# Editing a minibinder against FlgN

The target is the flagellar biosynthesis protein FlgN from Alteromonadaceae.

Target sequence: MNQANELLDQQAEQLTSLGDLLQAELDAYKQRNTDKILDTAEAKQALLIKIQALDQSIAQLENLDELKQSESFQASVDAINHQLKEIKVQSAINERVIRTSLNNVTRLKQSILSLKNADSMTYDKQGQAKTQTLGKGIKA

Starting binder: NKLKRIIKLAYSFFLLLAKYLKDDEEIKKLKAEAEAVAEEAEDDDDDDDDDEMEKVIIILLLSQKALIRYLEKRENEKYFINQ

The two are predicted to dock like this:
């Protein structure tokens, strides 16, 4: 029971940190701060490893079948499952925001590329801009 | 630098995804995605900041896949016995 309570408390702490991290991830993404985004991704990777390790430790508890019958164990598991549901909701929000922006970046890149092709004959960086599109006009 | 961080994260999240999955075909797909992200990061040709941000977005989406697969695995098994 003492070890079980400790592992469940540690898991609840990690899940609280993950929830806070998901909010920090969204905030860093909205700021377009790539260093902060990478900081949150690195922290998320470490948390997922720890969370999985705690799940395995809880699953390997010597008297797990007896613990599952206790009301305190059931209450702790219910609280953890509630935290996981909240994390799933926040994860879906973050993914939706992030995927929408990826599509916008892709469209913006195509628009810039179209403008660059129209201007490519007037300027180059060094080395030559290719004399572009001359080969494209061969097929009638 | 950021290129090294991006490459490390791509492989780290690939390893997490492989851990949550036992399907060889899905593992192959995820490995190819992680290698594509790492290859893009290694090709960093400094054209503009949009390329860096796009790579970082791909890392975030990989991290999201890893989290969702963990959550799905846990929902399909009895609590406290997921492996």
């Amino acid at each position: 029971m003492n070890q079980a309570n400790e592992l469940l408390d540690q898991q609840a702490e990690q899940l609280t940190s993950l929830g806070d991290l998901l909010q920090a991830e969204l905030d860093a993404y909205k700021q377009r701060n790539t260093d902060k985004i990478l900081d949150t991704a690195e922290a998320k990777q470490a948390l997922l490893i720890k969370i999985q390790a705690l799940d395995q430790s809880i699953a390997q508890l010597e008297n797990l079948d007896e613990l599952k019958q206790s009301e305190s164990f059931q209450a702790s598991v219910d609280a953890i499952n509630h935290q996981l549901k909240e994390i799933k909701v926040q994860s879906a929000i973050n993914e939706r925001v992030i995927r929408t922006s990826l599509n916008n970046v892709t469209r913006l890149k195509q628009s810039i590329l179209s403008l660059k092709n129209a201007d490519s004959m007037t300027y180059d960086k060094q080395g030559q801009a290719k004399t572009q599109t001359l080969g494209k006009g061969i097929k009638a | 630098n950021k290129l090294k961080r991006i490459i490390k994260l791509a492989y780290s999240f690939f390893l997490l995804l492989a851990k949550y999955l036992k399907d060889d075909e899905e593992i192959k797909k995820l490995k190819a995605e992680a290698e594509a992200v790492a290859e893009e990061a290694e090709d960093d040709d400094d054209d503009d900041d949009d390329d860096e941000m796009e790579k970082v977005i791909i890392i975030l989406l990989l991290s999201q896949k890893a989290l969702i697969r963990y959550l799905e695995k846990r929902e399909n098994e009895k609590y406290f016995i997921n492996q």

All structures and binding outcomes here are computed predictions, not measurements.

## Gln64Trp and Arg74Ile

What do Gln64Trp and Arg74Ile do in the binder's third helix? The mutant is inferior by the score to the starting design, which remains the current lead. Trp64 retains glutamine's contacts with target Ser91 and Glu95. Ile74 still meets target Leu84 but cannot form arginine's salt bridge to Asp55, and binder Tyr70 lets go of Asp55 too. Leaving that acid unpartnered is a plausible cost.

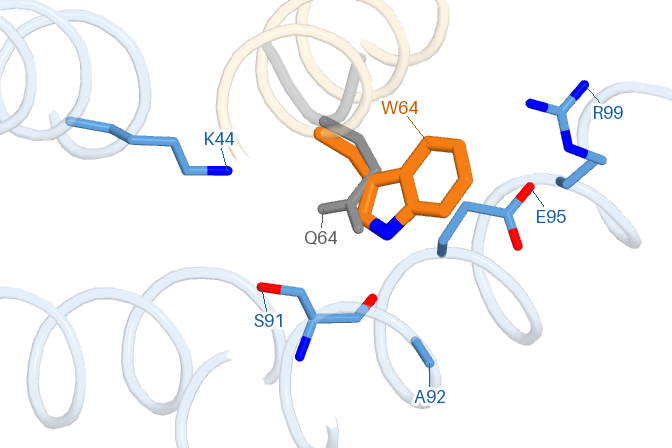
Gln64Trp near target Ser91 and Glu95, with the old side chain gray, the new one orange and target residues blue. Here and below, any dashes link polar atoms that lie close in one sampled model; the text counts only contacts that most of the models share.

## Ile68Leu and Ile81Arg

How about Ile68Leu in the third helix, with Ile81Arg in the tail loop? By the score, the mutant is about level, and neither edit is kept. Position 68 trades a faint touch on target Ser91 for one on Lys88. Arg81 replaces a marginal isoleucine contact with a backbone hydrogen bond to target Lys68, so little changes hands.

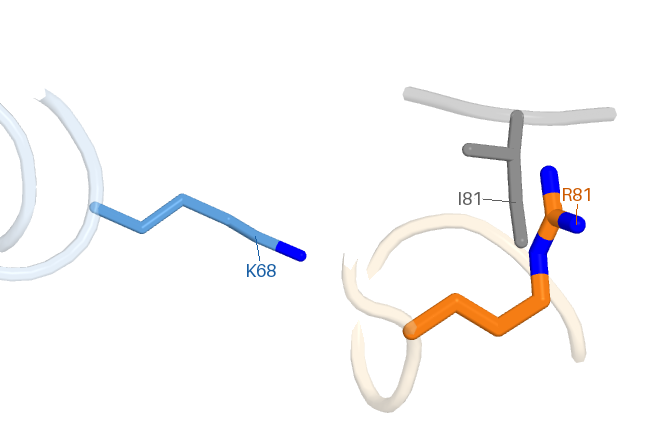
Ile81Arg beside target Lys68, with the old binder laid onto the new pose.

## Arg5Lys and Leu71Tyr

What follows from Arg5Lys in the first helix and Leu71Tyr in the third? The score rates this mutant inferior. Lys5 keeps salt bridges to target Asp39 and Glu42 but loses Asp35. Tyr71 adds target Ile87 and a hydrogen bond to Ser91 to leucine's contacts. However, the pose shifts and binder Leu67 loses Ile87, so the ring may be displacing a neighbor.

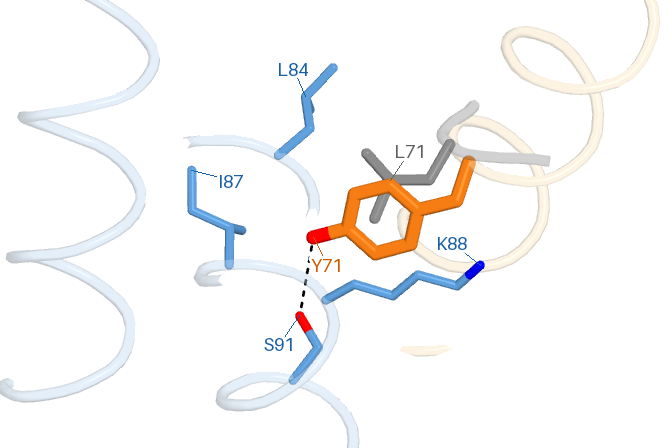
Leu71Tyr among target Leu84, Ile87, Lys88 and Ser91, with the old binder laid onto the new pose.

## Arg5Glu and Lys65Gln

Suppose Arg5Glu reverses that charge while Lys65Gln changes the third helix: what then? This mutant is far superior by the score and becomes the current lead. Glu5 gives up arginine's salt bridges to target Asp35, Asp39 and Glu42 and only grazes Leu38. Gln65 hydrogen-bonds to target Glu95, where lysine had no stable partner.

The pose shifts, bringing binder Phe13 against target Lys44 and Leu48, and binder Leu16 against Ile49. Better seating may outweigh the lost bridges, though neither edit can take sole credit.

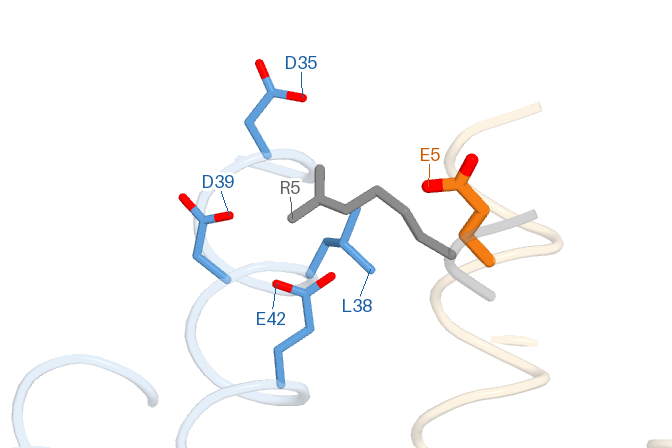
Arg5Glu near target Asp35, Leu38, Asp39 and Glu42.

## Ile6Asp and Ile57Thr

What happens with Ile6Asp in the first helix and Ile57Thr in the third? The result is far inferior by the score. In a shifted pose, Asp6 keeps target Leu38 but loses Ile37, while Thr57 keeps Leu102 and exchanges Ser101 for Tyr29. Polar groups now face greasy surfaces, probably shedding water for little return.

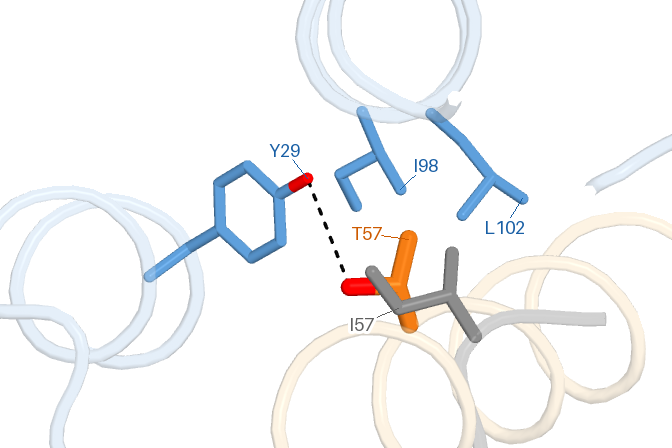
Ile57Thr near target Tyr29, Ile98 and Leu102, with the old binder laid onto the new pose.

## Glu75Ile and Ile81Phe

Where do Glu75Ile, late in the third helix, and Ile81Phe in the tail take us? Superior by the score, the mutant becomes the current lead. Ile75 lies against target Leu84, Lys85 and Lys88, and binder Glu72 takes over the salt bridge to Lys88. Ile81 rested only on target Val77, whereas Phe81 reaches Asp55, Ile58, Ala59, Leu64 and Phe73. Both edits extend nonpolar contact, and either could explain the gain.

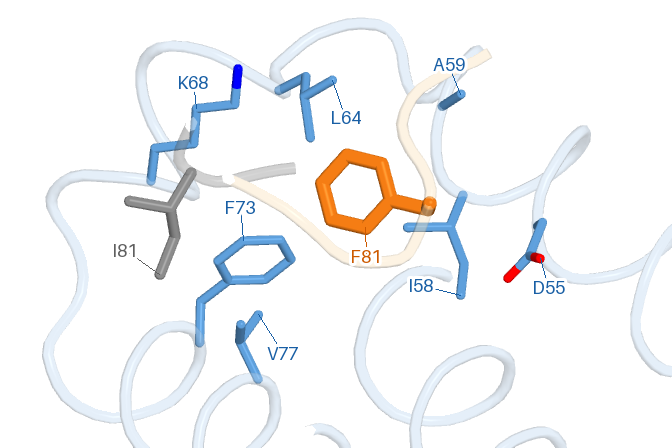
Ile81Phe among target Ile58, Ala59, Leu64 and Phe73, with the old binder laid onto the new pose.

## Ser12Arg and Glu72Leu

What comes of Ser12Arg in the first helix and Glu72Leu in the third? By the score, this pair is far inferior. Arg12, like serine, hardly reaches target Gln45. Leu72 meets target Leu84, Ile87 and Lys88, but the salt bridge to Lys88 is gone and the binder docks differently. Added nonpolar contact may count for little when the arrangement changes.

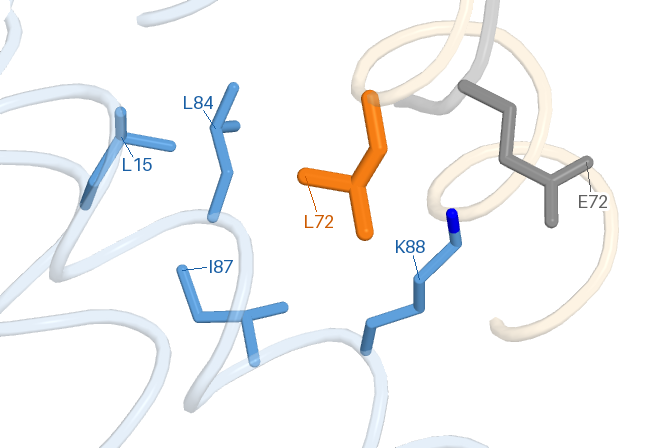
Glu72Leu near target Leu84, Ile87 and Lys88, with the old binder laid onto the new pose.

## Glu54Met and Leu67Asn

How do Glu54Met and Leu67Asn, both in the third helix, fare? The score finds the mutant far inferior. Glu54 lay against target Val105 and paired with Lys109, while Met54 merely brushes Tyr29 in a different pose. Polar Asn67 leaves target Leu22 for Leu48. The helix has probably lost both a charged and a hydrophobic anchor.

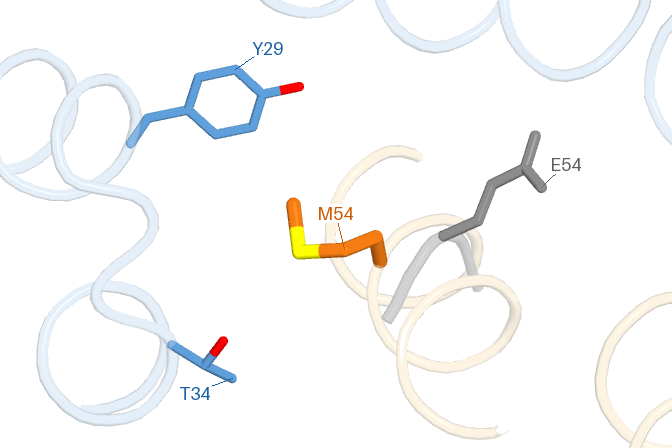
Glu54Met near target Tyr29 and Thr34, with the old binder laid onto the new pose.

## Leu9Gln and Ile75Ala

What about Leu9Gln in the first helix, together with Ile75Ala? This mutant is far inferior by the score, and its placement is too uncertain for new contacts to be read. Leu9 covered target Ala41 and Glu42, and Ile75 spanned Leu84, Lys85 and Lys88. Making one polar and shortening the other plausibly loosens both helices.

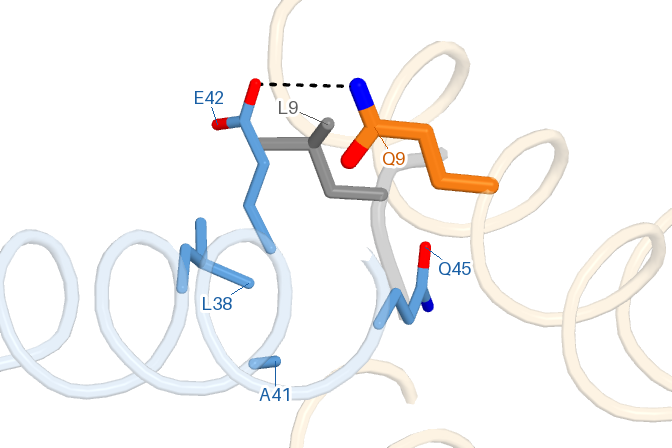
Leu9Gln near target Leu38, Ala41, Glu42 and Gln45.

## Glu5Val and Arg74His

What is the effect of Glu5Val with Arg74His? The mutant comes out inferior by the score. As the pose shifts, position 5 moves from target Leu38 to Glu42. His74, shorter and mostly uncharged, only skims target Asp55, Asn81 and Leu84. Both replacements of Arg74 break the Asp55 bridge, which suggests it matters, although each came with another edit.

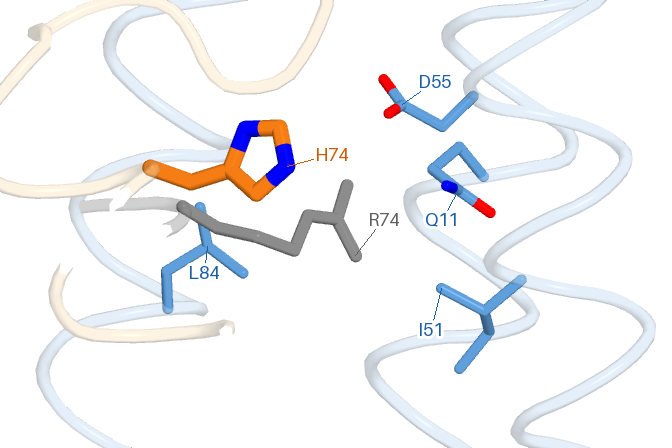
Arg74His near target Gln11, Ile51, Asp55 and Leu84.

## Leu60Asp and Ser63Asp

What if Leu60Asp and Ser63Asp put two acids midway along the third helix? By the score, the mutant is far inferior. Leu60 rested on target Tyr29. In a shifted pose, Asp60 hydrogen-bonds to that tyrosine and pairs with Lys44, but sits near the like-charged Glu25. Position 63 goes from grazing target Lys44 to bonding with Gln45. Repulsion and the cost of burying charge probably exceed these gains.

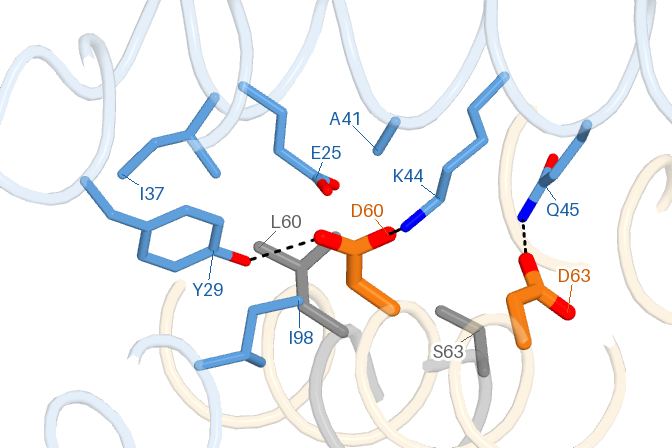
Leu60Asp and Ser63Asp near target Glu25, Tyr29, Lys44 and Gln45.

## Ser63Ile and Phe81Ser

How does the binder respond to Ser63Ile and Phe81Ser? The score places it as inferior to the current lead. The pose shifts, and neither new residue holds a lasting contact. Ser63 had little to lose, but Phe81 covered the patch around target Ile58, Leu64 and Phe73, making the missing ring the likelier cause.

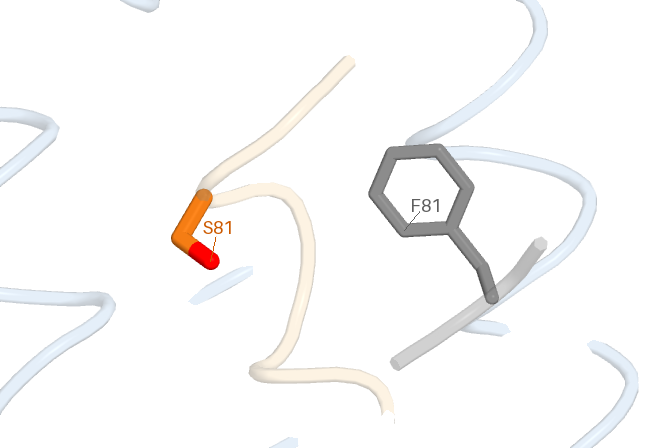
Phe81Ser, with the old binder laid onto the new pose and no target residue near enough to draw.

## Leu9Ile and Glu72Asp

Do Leu9Ile and Glu72Asp make a difference? The mutant is roughly equal by the score, so the current lead stands. Ile9 still covers target Ala41 and Glu42, and Asp72 still pairs with Lys88. These positions seem to tolerate a new shape when the chemistry is preserved.

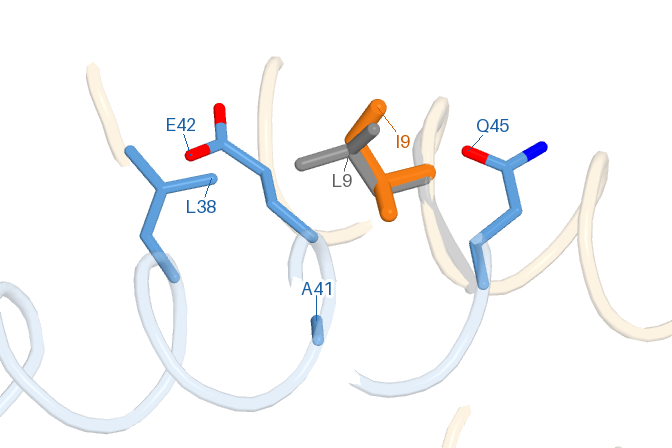
Leu9Ile near target Leu38, Ala41, Glu42 and Gln45.

## Leu67Gln and Leu71Lys

What do Leu67Gln and Leu71Lys bring to successive turns of the third helix? They give a mutant far inferior by the score, with no reliable pose. Leu67 had met target Leu22, and Leu71 had met Ile87 and Lys88. Polar replacements presumably suit this greasy stretch poorly, and lysine could also repel Lys88.

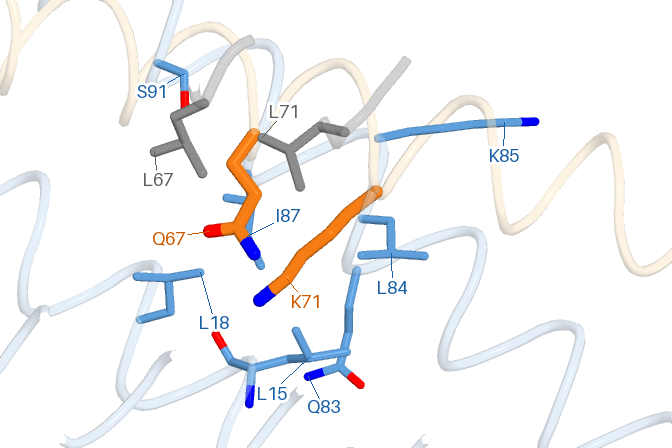
Leu67Gln and Leu71Lys near target Leu18, Leu84 and Ile87, with the mutant laid onto the earlier design's pose.

## Ser12Glu and Leu71Tyr

How does Leu71Tyr perform alongside Ser12Glu? This combination is far inferior by the score. Glu12 remains at the fringe of target Gln45. Tyr71 keeps target Ile87 and gains Leu18 and Leu84 but leaves Lys88. Binder Ile75 also loses Lys88, and binder Phe80 loses target Leu8 and Ile58. The ring may again be disturbing its neighbors, though the new charge at 12 could contribute.

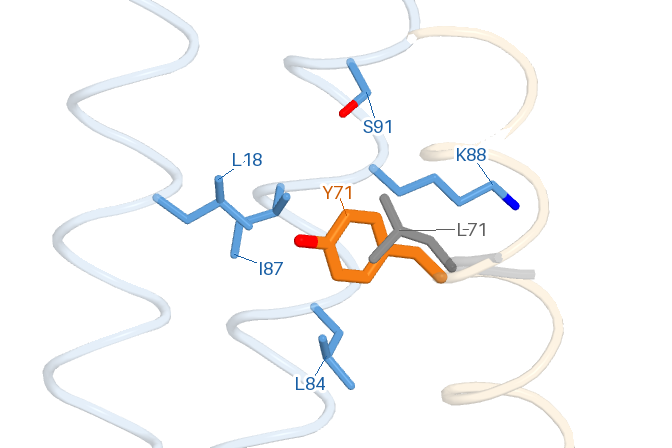
Leu71Tyr among target Leu18, Leu84, Ile87, Lys88 and Ser91.

## Gln64Glu and Gln65Lys

What results from the adjacent edits Gln64Glu and Gln65Lys? By the score the mutant is about even, and it is not adopted. Glu64 keeps a hydrogen bond to target Ser91, loses the one to its backbone, and pairs with Lys44 near the like-charged Glu25. Lys65 turns the hydrogen bond with target Glu95 into a salt bridge but approaches Arg99. Attraction and repulsion may cancel.

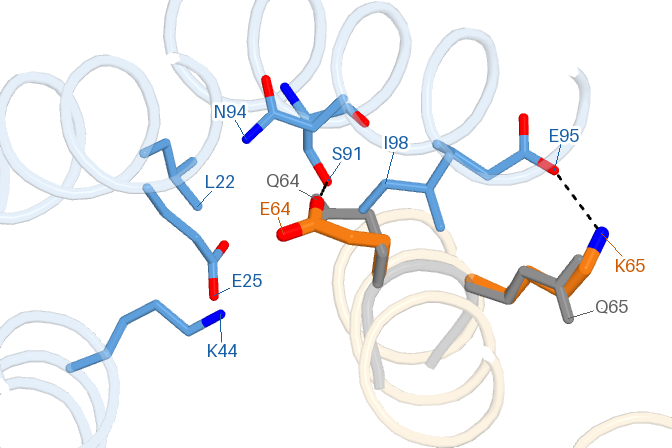
Gln64Glu and Gln65Lys near target Glu25, Lys44, Ser91 and Glu95.

## What FlgN asks of a binder

The best design carries Arg5Glu, Lys65Gln, Glu75Ile and Ile81Phe. It is far superior to the start by the score, and its interface is confidently predicted.

Final binder: NKLKEIIKLAYSFFLLLAKYLKDDEEIKKLKAEAEAVAEEAEDDDDDDDDDEMEKVIIILLLSQQALIRYLEKRINEKYFFNQ

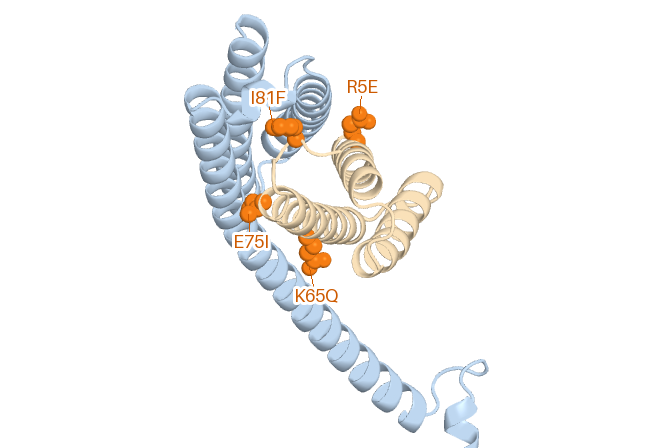
The final complex, with the target pale blue, the binder pale orange and side chains that differ from the start as orange spheres.

Since the edits came in pairs, advice on single positions is inference. The predictions favor hydrophobic side chains on both contacting helices. Binder positions 6, 9, 13 and 16 cover the target from Ile37 to Ile49. Binder positions 57, 60, 67, 71 and 75 suit aliphatic residues facing target Leu102, Tyr29, Leu22, Ile87 and Leu84. In the tail, phenylalanine at 81 suits the patch around target Phe73.

The favored polar partners are binder Glu54 for target Lys109, an acid at 72 for Lys88, and Arg74 for Asp55. Binder positions 64 and 65 accept either two glutamines or a glutamate and lysine near target Ser91 and Glu95, and position 5 needs no positive charge.

The predictions discourage polar or much smaller residues on the hydrophobic face, an acid at 60 beside target Glu25, tyrosine at 71 and possibly charge at 12. They favor preserving the helices' packing over adding bonds that unsettle it.